User: The target is an SH3 domain-containing protein from Streptomyces sp. BA2: MSPTASAVGPNPKCTGNPADFTDTTREAANLRTGPGTSYAKKGVLYKGHKFRVYCIKGLDSGYSWWWGKVLTGEHKGDKRWVYNGSFLT

The starting nanobody, numbered sequentially rather than by an antibody scheme, is: QVQLQESGGGLVQAGDSLRLSCAASGRNANAYAMGWFRQAPGKEREFVAASISNGIYADSVKGRFTISRNNAKNTVYLQMNSLKPEDTAVYYCVADRGWSRRAFTNPDYIDYWGQGTQVTVSS

In silico complex, binder last:
């Protein structure tokens, strides 16, 4: 009987673990407790705010959810999930 | 944009091992999932492996090839064991922003391609 598989990244829901990087919102992003719109929204990261990405969950749409830390604004310091569409415009 | 530099190809005998490397550089290169396609003479490019989850693989290489990523160097590796003459191909490093299995099932979804490195497996 094998042990459980190792986590891909620092969050167990991630499917990708690139080196950490920082990006800035180009549109408002919902700050969620999980990688999907069904997860609770805990705030909004408005345009122009920085987010440090620790790991990623990819979607079949070609987009992804980023798990990381809010670096600026009202929610600074929070670790949340954001949809990467708000960074790619 | 993102630049991909492959290395490690060569001529080996059946049963041998070989390790390919691909270093990614450029703005936000870290935001891309990386993987490998290959193209044998006269054939279409085919998926080999991608560094998504704990690795995803084409059926023809499962159990023989292992993909891994060194985040500090932004470099992906393909360890190829128990090589067969059928593995002879140009191996292309690829990058995709989507981090999903869909992107690695259709070469049209790939954002960046390396120049390729030749792997030749003689019997």
């Amino acid at each position: 009987m094998s042990p459980t598989a190792s986590a891909v990244g620092p969050n167990p829901k991630c499917t990708g673990n690139p080196a950490d990087f920082t990006d800035t919102t180009r549109e408002a992003a919902n700050l969620r407790t999980g990688p999907g719109t069904s997860y609770a929204k805990k705030g909004v990261l408005y345009k122009g705010h920085k987010f440090r990405v620790y790991c990623i969950k990819g979607l079949d749409s070609g987009y992804s959810w980023w798990w990381g830390k809010v670096l600026t604004g009202e929610h600074k310091g929070d670790k949340r999930w954001v949809y990467n569409g708000s960074f790619l415009t | 944009q993102v630049q991909l530099q492959e290395s490690g190809g060569g001529l080996v005998q059946a049963g041998d091992s070989l390790r390919l490397s691909c270093a990614a550089s450029g703005r936000n290169a870290n935001a891309y999932a990386m993987g490998w396609f290959r193209q044998a003479p006269g054939k279409e490019r085919e998926f080999v492996a991608a560094s998504i989850s704990n690795g995803i693989y084409a059926d023809s290489v499962k159990g023989r090839f292992t993909i891994s990523r060194n985040n500090a160097k932004n470099t992906v590796y393909l360890q190829m064991n128990s090589l067969k003459p059928e593995d002879t191909a140009v191996y292309y490093c690829v990058a995709d922003r989507g981090w999903s299995r869909r992107a690695f099932t259709n070469p049209d979804y790939i954002d960046y391609w390396g120049q390729g490195t030749q792997v030749t497996v003689s019997s």

Advisor: All structures and binding outcomes here are computed predictions, not measurements.

User: The first mutant is Ser100→Lys. In the binder's CDR3, Ser100 rests against target Gly58 and Leu59 and hydrogen-bonds to the Leu59 backbone. Is predicted binding stronger or weaker than for the starting design, our reference?

Advisor: Weaker. The mutant cannot be placed reliably on the target. Lysine is probably too long for a spot so close to the target's backbone.

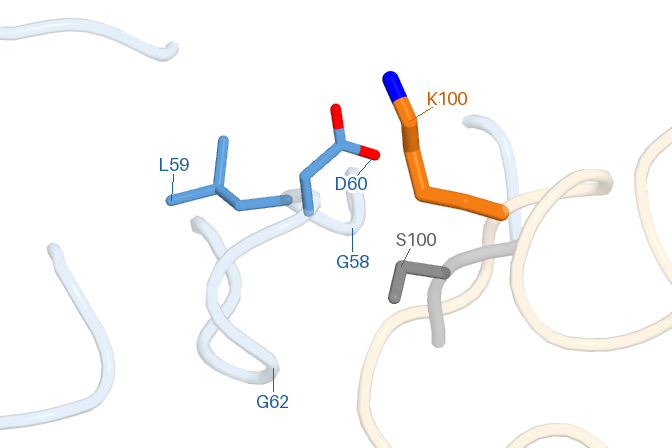
Ser100→Lys beside target Gly58, Leu59 and Asp60, with the old side chain gray, the new one orange and target residues blue. Throughout, dashed lines are the polar contacts of just the one model drawn; the text follows the consensus of the predictions, so the two can differ.

User: In CDR3, Asp96 has no consistent partner, while Arg102 lies against target Asp60. Would skipping Asp96→Gly + Arg102→Lys mean missing a better binder?

Advisor: Yes, it is predicted to bind better, and it becomes the reference. Lys102 stays against target Asp60 and adds a salt bridge, while Gly96 makes no lasting contact. The charge pairing plausibly helps, but neither change is tested alone.

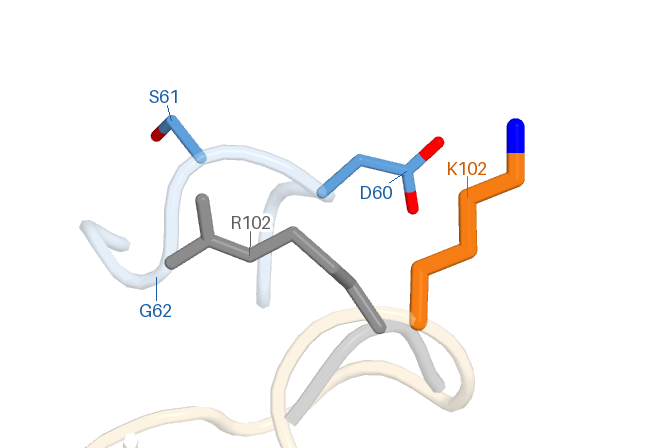
Arg102→Lys beside target Asp60, Ser61 and Gly62.

User: Binder Trp99 lies against target Gly16, Pro18 and Ile56, and its backbone hydrogen-bonds to Thr15. Ser100 still bonds to target Leu59. After Trp99→Gln + Ser100→Ile, is binding more or less avid?

Advisor: Far less avid, by prediction. No dependable bound arrangement emerges. Losing the aromatic ring and crowding position 100 could both contribute.

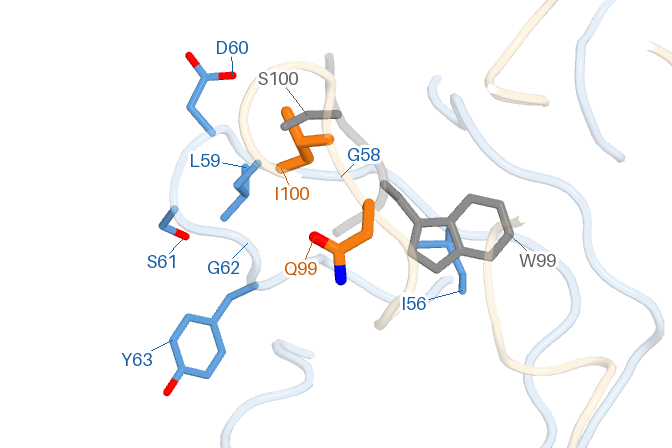
Trp99→Gln + Ser100→Ile, laid onto the reference pose near target Ile56, Gly58 and Leu59.

User: Gly98→Ala + Ser100→Thr replaces a glycine that grazes target Gly62 and the serine bonded to target Leu59. What is the effect on affinity?

Advisor: Predicted affinity decreases, and the binding geometry becomes uncertain. Each change adds just a methyl group, so this stretch of CDR3 may have little room at one or both sites.

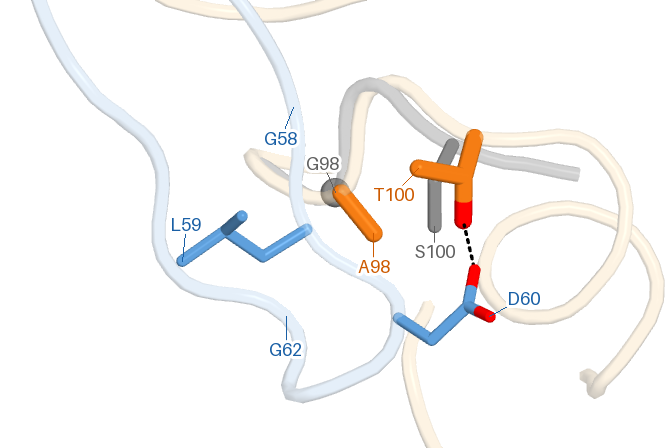
Gly98→Ala + Ser100→Thr near target Gly58, Leu59 and Gly62.

User: Trp99→Ser changes only the residue lying against target Gly16, Pro18 and Ile56. Is it an improvement or a regression?

Advisor: A large predicted regression, with no trustworthy placement. This isolates Trp99: its broad ring probably covers a nonpolar patch that a small, polar serine cannot.

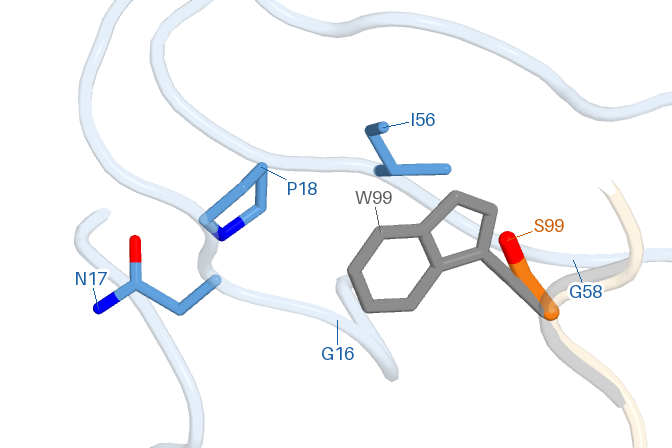
Trp99→Ser, laid onto the reference pose near target Gly16, Pro18 and Ile56.

User: Gly98→Arg + Ser100→Ala alters the glycine near target Gly62 and the serine bonded to target Leu59. Is this a stronger or weaker binder than the reference?

Advisor: A much weaker one in the predictions, which leave its position unresolved. Arginine may crowd the loop or restrict its shape, and alanine cannot make serine's side-chain hydrogen bond. This pair does not separate those effects.

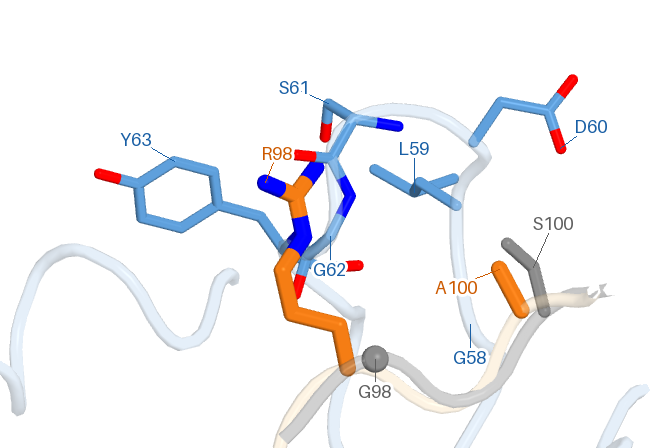
Gly98→Arg + Ser100→Ala, laid onto the reference pose near target Leu59, Asp60 and Gly62.

User: In CDR1, Asn30 touches target Ala19 and Phe21. If I pass over Asn30→Gly, do I miss a better binder?

Advisor: Yes, computed binding improves, and this becomes the reference. Gly30 forms a backbone-to-backbone hydrogen bond with target Ala19, although binder Asn71 loses its packing with target Pro18, and Trp99 its bond to target Thr15. Without a side chain, glycine probably lets the two backbones approach.

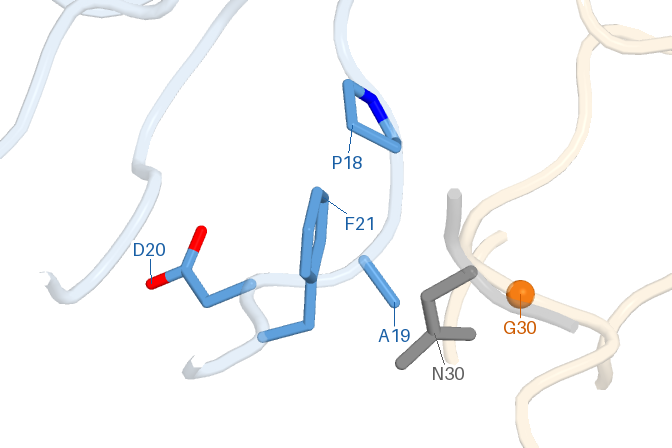
Asn30→Gly beside target Ala19, Asp20 and Phe21.

User: Gly30→Ile replaces that glycine bonded to target Ala19. Does the binder hold more or less tightly?

Advisor: Much less tightly, the predictions suggest, and no reliable complex emerges. A branched side chain probably obstructs the close backbone approach.

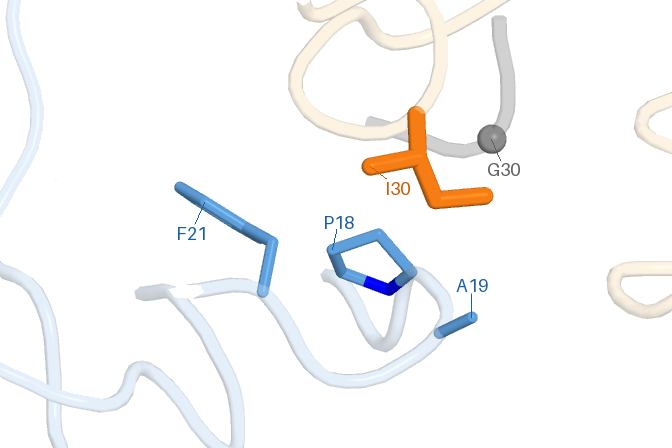
Gly30→Ile beside target Pro18, Ala19 and Phe21.

User: Gly30 bonds backbone to backbone with target Ala19, as CDR2's Ser53 does with target Thr15. How does Gly30→Arg + Ser53→Asn affect affinity?

Advisor: Modelled affinity falls sharply. Arg30 trades the Ala19 bond for one to the target's Asp20 backbone and touches Ala19 and Phe21. Asn53 keeps the Thr15 bond and adds packing there. Other contacts appear, including binder Asn28 with target Asp23, but Ser100 loses its packing with target Leu59, and binder Tyr109 its bond to target Ser61. The binder may shift at CDR3's expense, though the contacts do not explain so large a drop.

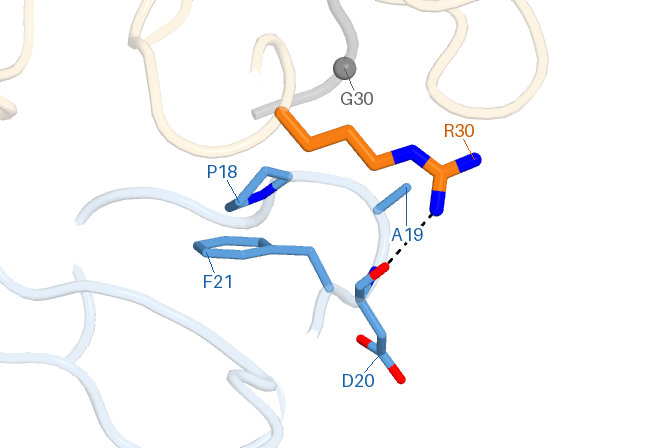
Gly30→Arg beside target Ala19, Asp20 and Phe21.

User: In the reference, Ser100 touches target Leu59 and hydrogen-bonds to its backbone and to Asp60. CDR3's Tyr109 touches target Ser61 and bonds to its backbone. Is Ser100→Gly + Tyr109→Asn an improvement or a regression?

Advisor: A predicted improvement, and both changes carry forward. Gly100 only brushes target Gly58, Leu59 and Asp60, Asn109 has no stable partner, and binder Asn71 regains its packing with target Pro18. A gain despite lost hydrogen bonds is hard to explain from contacts; perhaps a less bulky loop settles better.

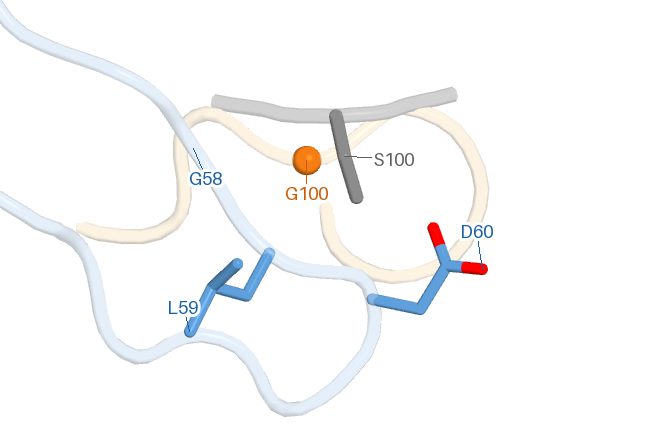
Ser100→Gly beside target Gly58, Leu59 and Asp60.

User: CDR1's Ala29 has no regular target contact, and Gly30 bonds to target Ala19. Does Ala29→Phe + Gly30→Ile give a stronger or weaker binder?

Advisor: A far weaker one is predicted, with no clear docking position. Isoleucine at position 30 is already unfavorable alone, so this says little about phenylalanine.

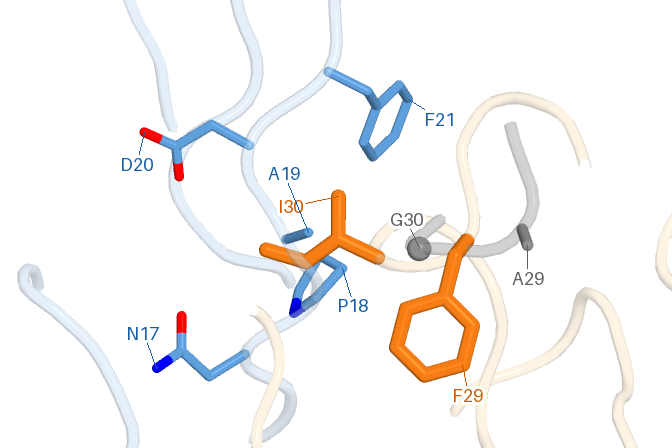
Ala29→Phe + Gly30→Ile, laid onto the reference pose near target Pro18, Ala19 and Phe21.

User: CDR2's Asn54 just skims target Ser6 and Val8. Would leaving out Asn54→Leu cost me a better binder?

Advisor: No, expected binding declines steeply, and the placement is unreliable. Such faint contacts do not account for this; asparagine may support a loop shape that leucine disfavors.

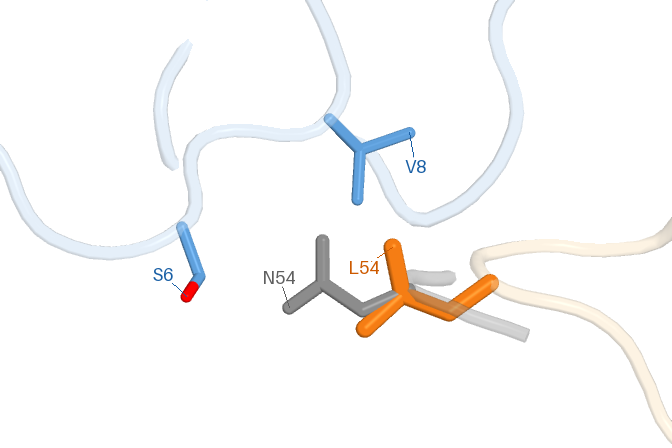
Asn54→Leu beside target Ser6 and Val8.

User: Gly30→Ile + Asp108→Lys changes the glycine bonded to target Ala19 and a CDR3 aspartate without a steady target partner. Is binding more or less avid?

Advisor: Far less avid, as modelled, with no settled arrangement. Ile30 could be enough to explain that, leaving the charge reversal's effect unknown.

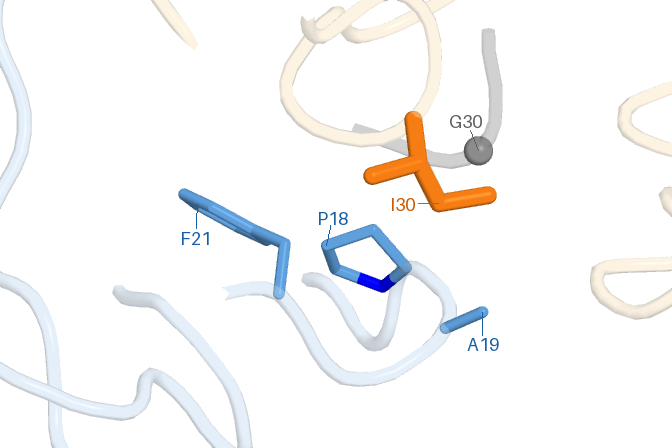
Gly30→Ile near target Pro18, Ala19 and Phe21.

User: What does Gly30→Ile alone do to affinity in the present reference, where Gly30 still bonds to target Ala19?

Advisor: Computed affinity again drops greatly, and the complex is uncertain. Having Gly100 and Asn109 in CDR3 apparently makes no room for isoleucine in CDR1.

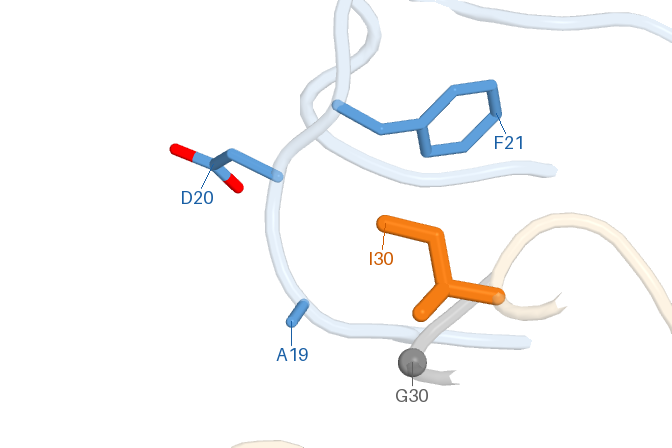
Gly30→Ile near target Ala19, Asp20 and Phe21.

User: Ala29→Phe by itself changes a residue with no consistent target contact. Is that a step forward or back?

Advisor: A large step back in predicted binding. Phe29 finds no lasting partner, and neighboring Gly30 loses its bond to target Ala19. The bulky ring probably reshapes CDR1, harming the interface indirectly.

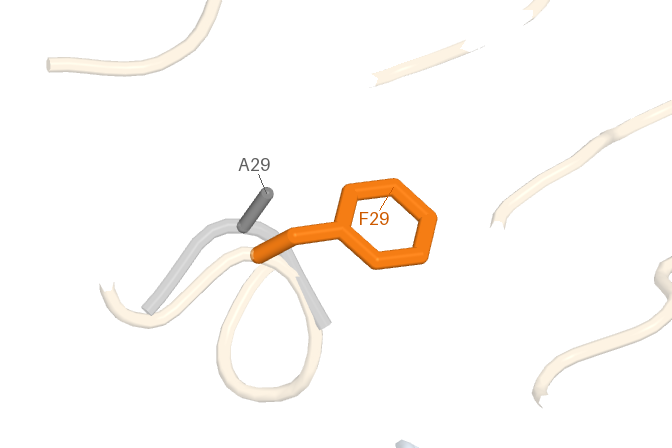
Ala29→Phe, with no target residue close enough to be drawn.

User: Ser53 pairs with the backbone of target Thr15, and Asn54 lightly touches target Ser6 and Val8. Is Ser53→Tyr + Asn54→Met stronger or weaker than the reference?

Advisor: Much weaker, by prediction, without a credible bound position. Two larger side chains may disturb CDR2's backbone pairing, though either could be responsible.

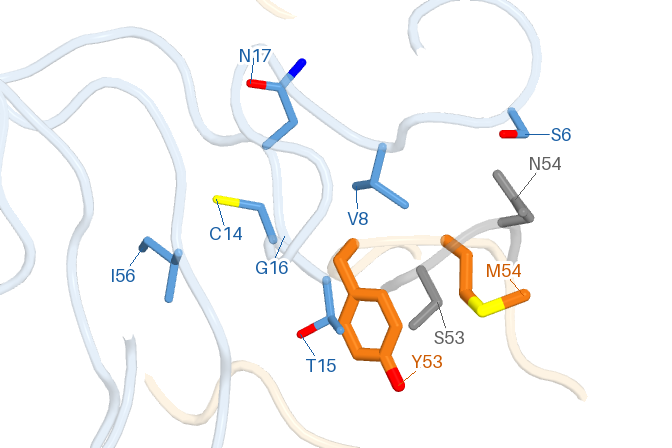
Ser53→Tyr + Asn54→Met, laid onto the reference pose near target Ser6, Val8 and Thr15.

User: Gly100 makes only glancing contact with target Gly58, Leu59 and Asp60. Would dropping Gly100→Ala mean missing a better binder?

Advisor: Yes, predicted binding improves, and the change is kept. Ala100 nestles against target Leu59, its methyl group probably filling a space too small for lysine. This hints that Arg98 is the main problem in Gly98→Arg + Ser100→Ala, although the surrounding sequence differs.

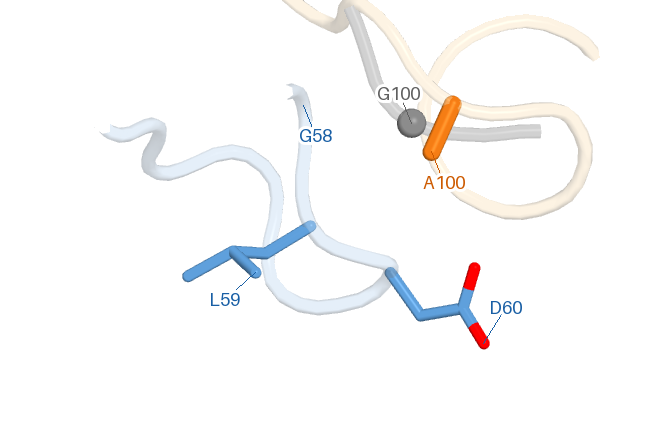
Gly100→Ala beside target Gly58, Leu59 and Asp60.

User: Which design is best overall?

Advisor: This last one, which carries Asn30→Gly + Asp96→Gly + Ser100→Ala + Arg102→Lys + Tyr109→Asn. It is predicted to bind far better than the start, with a confidently modelled interface. Its sequence is: QVQLQESGGGLVQAGDSLRLSCAASGRNAGAYAMGWFRQAPGKEREFVAASISNGIYADSVKGRFTISRNNAKNTVYLQMNSLKPEDTAVYYCVAGRGWARKAFTNPDNIDYWGQGTQVTVSS

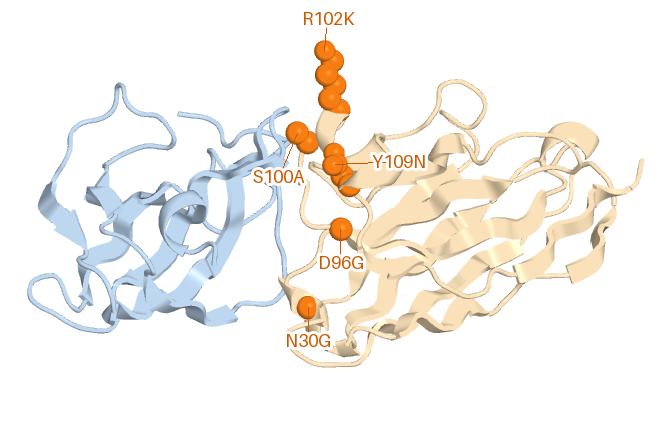
The final complex, with the target pale blue, the binder pale orange and side chains that differ from the start as orange spheres.

User: What does this target want from a binder?

Advisor: The predictions favor close contact with the backbone of the target loop from Thr15 to Ala19. Binder Gly30 and Ser53 pair with target Ala19 and Thr15, while framework Asn71 hydrogen-bonds to the backbone of target Asn17, Pro18 and Ala19. Binder Ala31 rests on target Phe21, though neither it nor Asn71 is varied.

In CDR3, they favor a large aromatic Trp99 over target Gly16, Pro18 and Ile56, and a small Ala100 against target Leu59. Lys102 offers a positive charge beside target Asp60, although the final model shows packing without the salt bridge. Like Gly96 and Asn109, it is supported only as part of a pair.

They disfavor replacing Trp99 with a small polar residue and adding bulk at binder positions 29, 30 and 100, and possibly 53 and 98. They also favor keeping Asn54 over a hydrophobic replacement: even residues with little target contact may hold the binding loops in shape.